A nanobody on a Pedobacter hydrolase

The starting nanobody covers a largely hydrophobic helical surface, edged with lysines, and the loop leading into it, near the N-terminus of a hydrolase from Pedobacter. All structures and outcomes described here are computed, and none has been confirmed by experiment.

Target sequence: MKKSLLLFCFVVLFAASGKSQTIPVKYQELLKKMVANKTSDQLIGFAKTLIGIPYRYASSNPAIGFDCSGFVSYVFHNFGVNVPRSSTEFNQAGTPVKLENAKVGDVLIFTGTNPRKRVVGHVGIIADIEGDTIKFIHSTSGKAHGVTVTTLNPYYKSRLMRAVSIL

Starting nanobody: QVQLQESGGGLVQAGGSLRLSCAASGRTDSIKIMGWFRQAPGKEREFVAAILWIAGNTNYADSVKGRFTISRDNAKNTVYLQMNSLKPEDTAVYYCAALEVFPGLELYDYWGQGTQVTVSS

Backbone model:
């Protein structure tokens, strides 16, 4: 005799009360993004004030110059954000992102000048995204010999290892 | 620790305007965002507008873009919602909210008691 189907005690699952002091989750993400996006803009604005400071091996001192990761660490530390000092440690920093999903303030990690040797040799910060065009700010020992903005062209794309989001 | 007091609600005819105010008091030093939400009877509370407390950047719900403007008076610790071209569907209780944002993106939110806006045809 199968007569147990008439005793459905529906567990009343508690939705958050109508007087909840908690912002709904979908709006929490919107508001967090507003804060994060503003921080990225301020960080890049600061980084651009450093354009023209010369390249200096193993330095993070703006008075004498920057190496690639010394520049990146100086910029992030100015905003109270802890990041590695060495470029090789950036592989383990932050959250990996696909380049198509990257945003202003994300860090680009590159090989050295030989793109076939897949070892970290350079880093920079995404400064601008306009359509498919990405520009990044970095301290380079190349032609500019210092802090400059560079387009992510085919040469730098060939050296690209990953993008990471730190903010 | 943060108290919010809304004012400026009321009854207005469609096409009219209202200006809501929200005065913040208490420990306001940690507030990152001020904003407005609304709740119509039988509906969920929905976002209307937000402003970054220091930077002044704004965001709006699509349903109010071009009609509503959020602004801030730093000296008075007050945010405003200027509501123009009001429609009957804007009828709701309007709530002021203030948000602290801590490291790790933890949100702590404070709410006012709400002010009624009624738009008649």

At the outset, the binder's framework residues F37, F47 and W111 cover target Q21, I23, Y27 and L30. CDR2 lies over target M34 and K38, CDR1 meets L31 and V35, and CDR3 reaches I23, Q28, K32 and V35. Each trial edits the running best, and its edits are carried forward only if it scores above that design.

Trial 1 makes S30I in CDR1 and N57D in CDR2, and the modelled interface improves, so both stay. Binder N57 only grazes target M34 and K38, whereas the aspartate rests against K38 and forms a salt bridge with it. Position 30 has no steady contact before or after. The charge pair is the likelier explanation, though neither edit is tested alone.

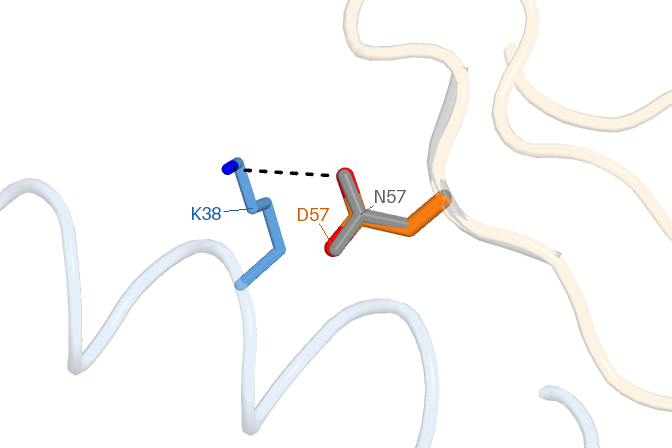
Binder edit N57D beside target K38, with the old side chain in gray, the new one in orange and the target residue in blue. In every panel, a dashed line is a polar contact in that particular model; only those that persist from model to model count as bonds in the text.

Trial 2 combines A55D and T58R in CDR2 with L105W in CDR3, and scores below the running best. Beforehand, binder A55 touches target K38, T58 skims M34, and L105 lies against K32 and V35. The variant cannot be placed with confidence. Tryptophan may be too bulky for the leucine's site, but either new charge could also be responsible.

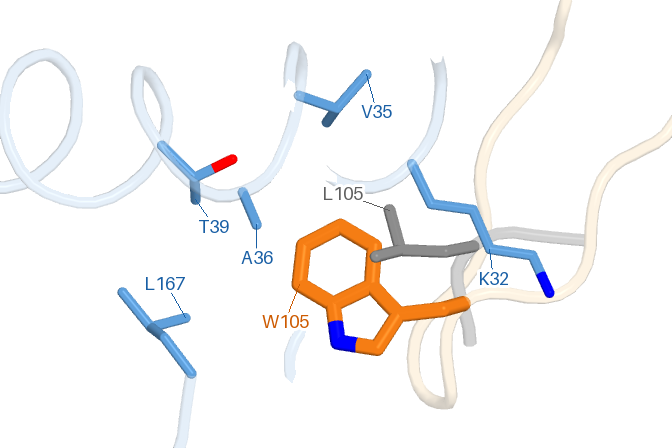
Binder edit L105W with target K32, V35, A36, T39 and L167.

Trial 3 makes D109K in CDR3, and the modelled interaction gets much weaker. The aspartate sits against target I23, while the lysine variant has no reliable pose. A long, positive side chain appears to suit this spot beside the target's N-terminal loop poorly.

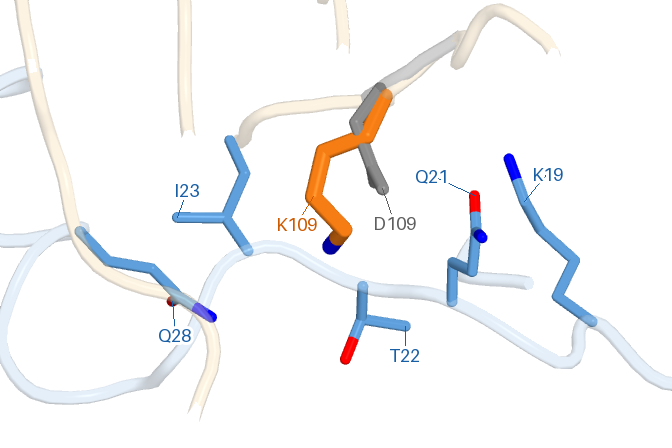
Binder edit D109K with target K19, Q21, T22, I23 and Q28.

Trial 4 pairs L52N in CDR2 with Y108L in CDR3, and is expected to hurt. The pose shifts, and binder position 52 trades packing against target M34 and K38 for hydrogen bonds to T39 and the M34 backbone. Position 108 has no steady contact in either form. The polar bonds probably fail to repay the lost hydrophobic cover.

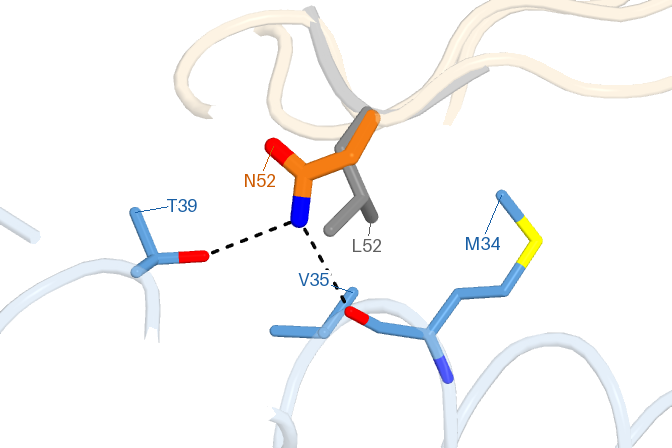
Binder edit L52N with target M34, V35 and T39.

Trial 5 puts L107Y and Y110L into CDR3, and the modelled interface deteriorates sharply. In the running best, binder L107 rests on target Q28 and K32, while Y110 has no stable partner. The variant's placement is uncertain, so crowding of the helix by the larger tyrosine is only a possible cause.

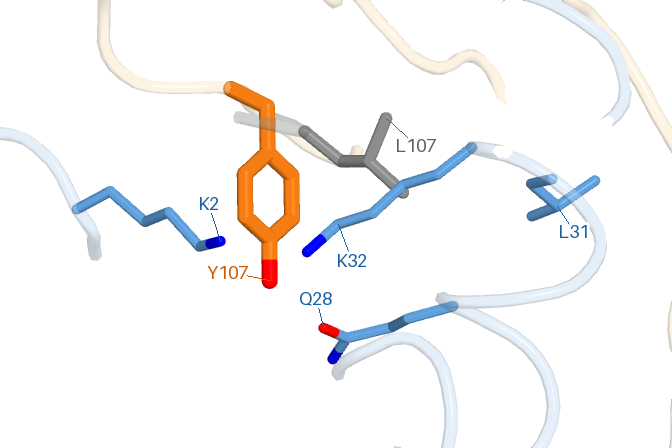
Binder edit L107Y with target K2, Q28, L31 and K32.

Trial 6 brings together K32G in CDR1 and G104N and D109A in CDR3, and scores above the running best, which it replaces. The pose shifts. Binder G104 has no steady contact, but the asparagine touches target G94, hydrogen-bonds to T95 and pairs backbone to backbone with I166. Binder A109 keeps the contact with target I23 and adds a backbone bond to Q21, while G32 just brushes G80. Elsewhere, binder I30 and E100 bond to target N82 and I54 reaches N78, though A55 leaves K38. The spread onto a second patch plausibly explains the gain, which belongs to the edits jointly.

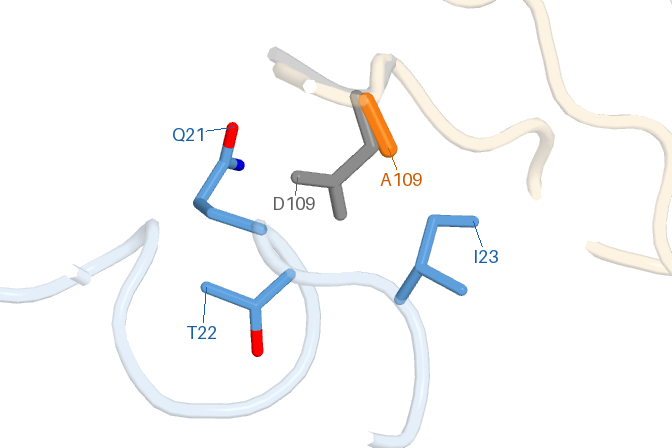
Binder edit D109A with target Q21, T22 and I23.

Trial 7 makes N104S and L107Q in CDR3, and scores far below the running best, with no dependable pose. Serine may be too short to reproduce the asparagine's bond to target T95, and glutamine puts a polar group where leucine covers target Q28, L31 and K32. Either loss could matter.

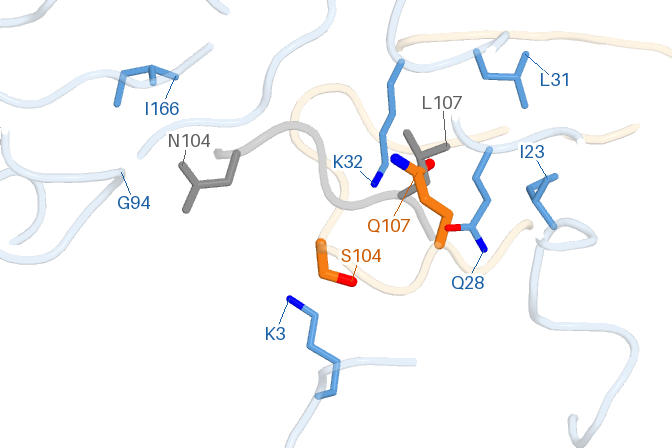
Binder edits L107Q and N104S with target K3, I23, Q28, L31, K32, G94 and I166.

Trial 8 makes D29F in CDR1, and the modelled interaction gets stronger, so the edit is kept. The aspartate has no steady contact, and the ring only grazes target N82. Neighbouring binder I30, however, settles against target H77 and G80, and A55 returns to K38, while E100, L107 and W111 each give up a contact. The benefit may be indirect, arising from how CDR1 sits.

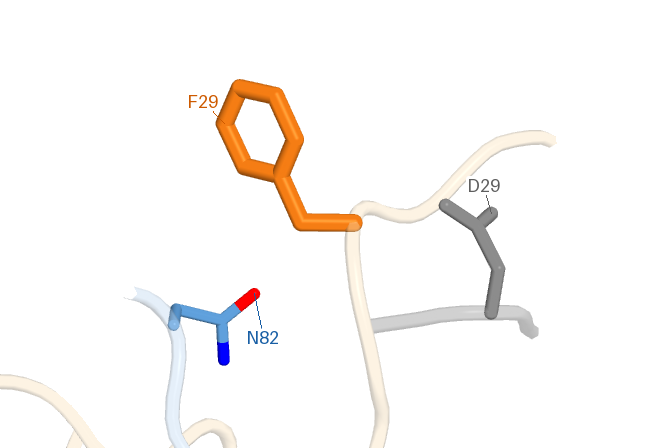
Binder edit D29F with target N82.

Trial 9 introduces I51W and L52E in CDR2, and is expected to hurt considerably. Position 51 barely reaches target M34 with either side chain. Glutamate at 52 still meets target M34 and K38 but loses V35, and binder I30 and V101 lose backbone bonds to target N82. A charge on this hydrophobic patch is probably costly even with a lysine nearby, although the tryptophan may share the blame.

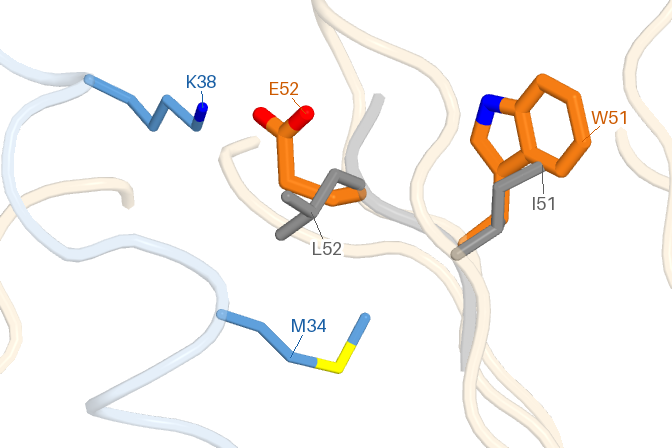
Binder edits L52E and I51W with target M34 and K38.

Trial 10 makes F102H and A109S in CDR3, and the modelled interface deteriorates. Histidine lies against target N82 as phenylalanine does, and serine keeps target I23 while bonding to S20 and Q21. Despite further new hydrogen bonds elsewhere, binder I30 comes off target H77 and G80, and I33 off V35. The lost packing may outweigh the polar gains.

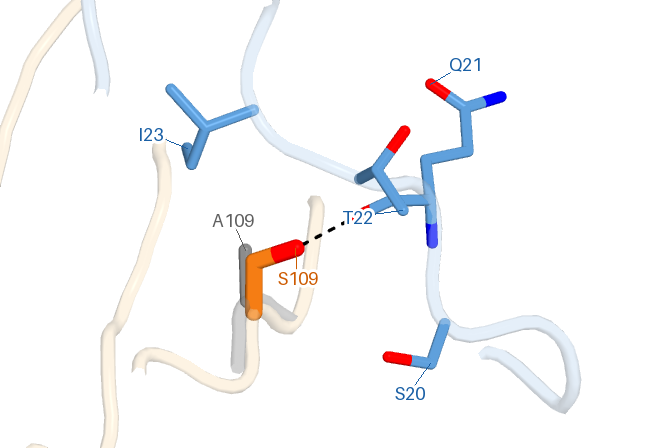
Binder edit A109S with target S20, Q21, T22 and I23.

Trial 11 joins N59T in CDR2 to L105Q in CDR3, and the modelled interaction becomes far weaker. Position 59 stays on target M34. Binder L105 lies against target K32, V35 and L167, whereas the glutamine makes only a backbone hydrogen bond to K32. Losing this hydrophobic bridge between the helix and the target's C-terminus is the likeliest cause, though other contacts also rearrange.

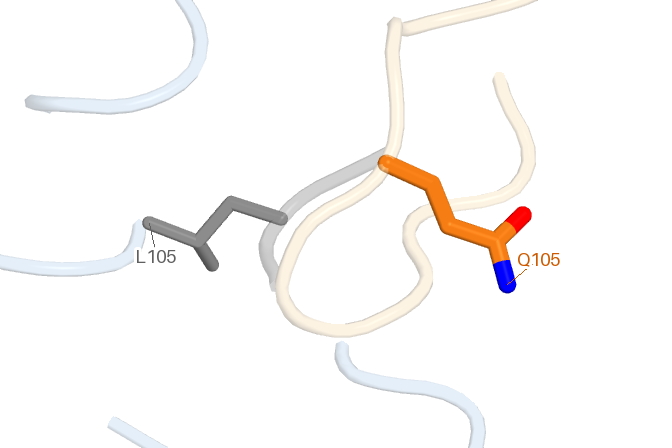
Binder edit L105Q, with no target residue near enough to be drawn.

Trial 12 makes I54A in CDR2 and A109D in CDR3, and scores below the running best. Position 54 still touches target N78. The restored aspartate keeps target I23 but loses the backbone bond to Q21, and binder I30 lets go of target H77, G80 and N82. This fits a preference for a small nonpolar residue at 109, without isolating it.

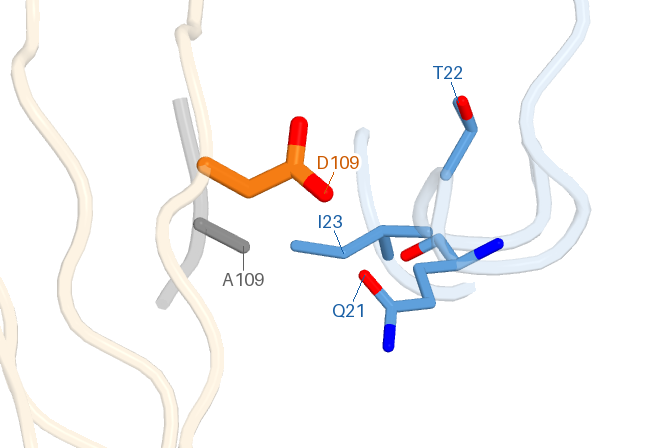
Binder edit A109D with target Q21, T22 and I23.

Trial 13 pairs D57F in CDR2 with Y108K in CDR3, and is expected to help, so both are carried forward. Phenylalanine gives up the salt bridge but lies against target K38 and Q42, while position 108 swaps a marginal contact with target Q21 for one with S20. Binder I54 also gains target F79, and P103 gains V83. Lysine has a long hydrocarbon stem, and covering it with a ring may serve at least as well as pairing with its charge.

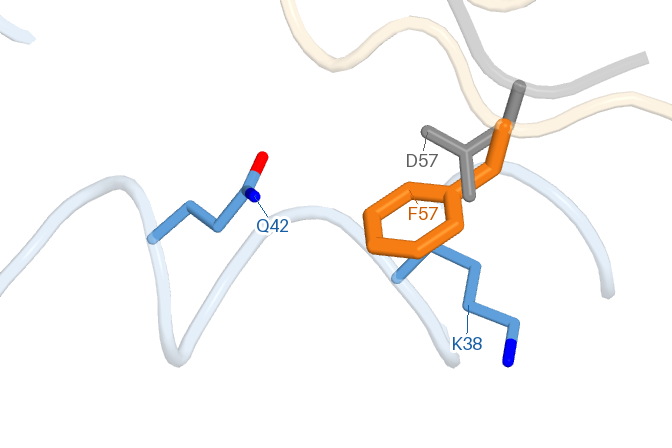
Binder edit D57F with target K38 and Q42.

Trial 14 makes G32A in CDR1, I51V in CDR2 and L107V in CDR3, and the modelled interface deteriorates greatly. Binder L107 covers target L31 and K32, but the shorter valine only skims I23 and K32. The new alanine meets target G80 as binder I30 loses H77 and G80, and position 51 remains marginal. Lost reach at 107 and displacement of CDR1 are both plausible causes.

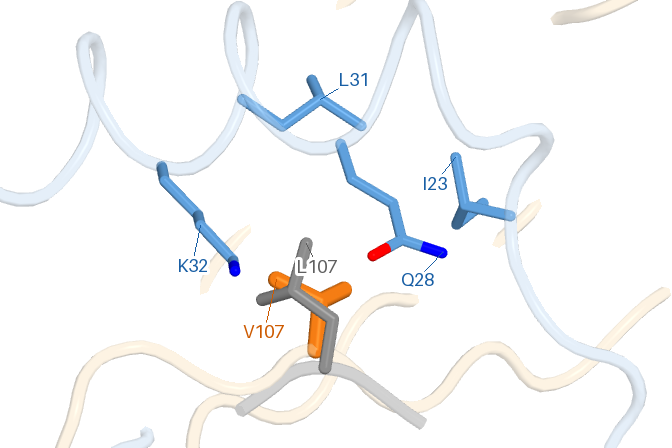
Binder edit L107V with target I23, Q28, L31 and K32.

Trial 15 puts I54G and A55G into CDR2, and the modelled interaction strengthens, giving a new running best. Position 54 loses its contact with target F79, and 55 stays peripheral, but binder W53 now rests on target G80 and F29 on N82. Glycine permits backbone shapes that other residues resist, which may let the loop seat its tryptophan better.

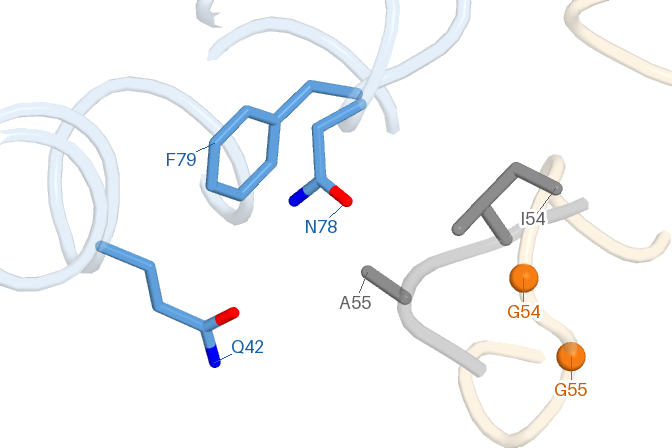
Binder edits I54G and A55G with target Q42, N78 and F79.

Trial 16 makes L99H, E100D and P103R in CDR3, and scores far below the running best. Before the edits, binder L99 touches target I23, E100 grazes N82, and P103 nestles against V83, A93 and I166. No trustworthy pose emerges afterwards. Arginine seems a poor substitute for a compact, rigid ring on that nonpolar patch, but its effect cannot be separated from the others.

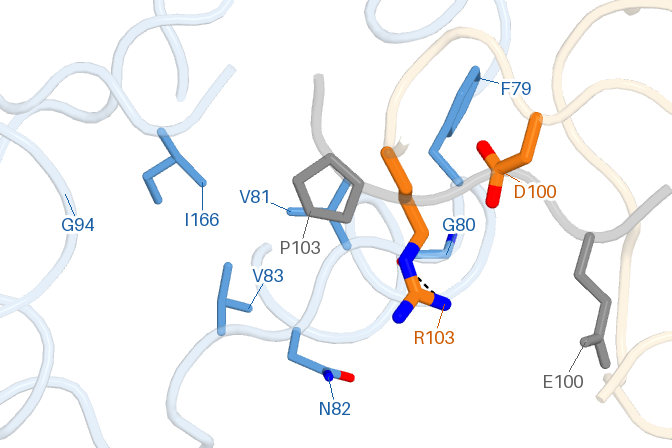
Binder edits P103R and E100D with target F79, G80, V81, N82, V83, G94 and I166.

The best design overall comes from trial 15. It scores far above the start, has a confidently predicted interface, and carries D29F, S30I, K32G, I54G, A55G, N57F, G104N, Y108K and D109A.

Final nanobody: QVQLQESGGGLVQAGGSLRLSCAASGRTFIIGIMGWFRQAPGKEREFVAAILWGGGFTNYADSVKGRFTISRDNAKNTVYLQMNSLKPEDTAVYYCAALEVFPNLELKAYWGQGTQVTVSS

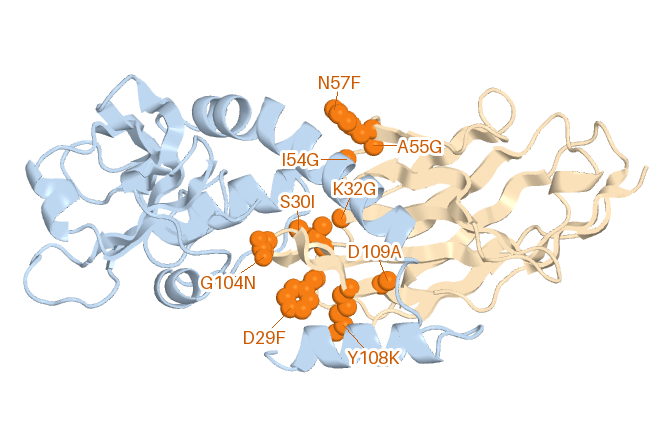
The whole final complex, with the target in pale blue, the binder in pale orange and the side chains that differ from the start as orange spheres.

Against this target, the predictions favor hydrophobic cover of the N-terminal loop and helix. Binder F37, F47, L99 and W111 carry the region around target I23 and Y27, with a small alanine preferred at 109. Along the helix, binder I33 and V101 are joined by leucines at 52, 105 and 107, and a phenylalanine at 57 lies against target K38. Every variant replacing one of those leucines scores lower, although each includes other edits.

The predictions also favor reaching the second patch. There binder I30 meets target H77 and G80, the backbones of I30 and V101 bond to target N82, a compact proline at 103 covers nonpolar residues, and an asparagine at 104 bonds to target T95 and I166. Glycines at binder positions 32, 54 and 55 accompany this fit. The clearest thing to avoid is lysine at 109. With less certainty, the predictions disfavor polar or differently sized replacements for the three leucines, a long charged residue at 103, and hydrogen bonds gained at the expense of packing.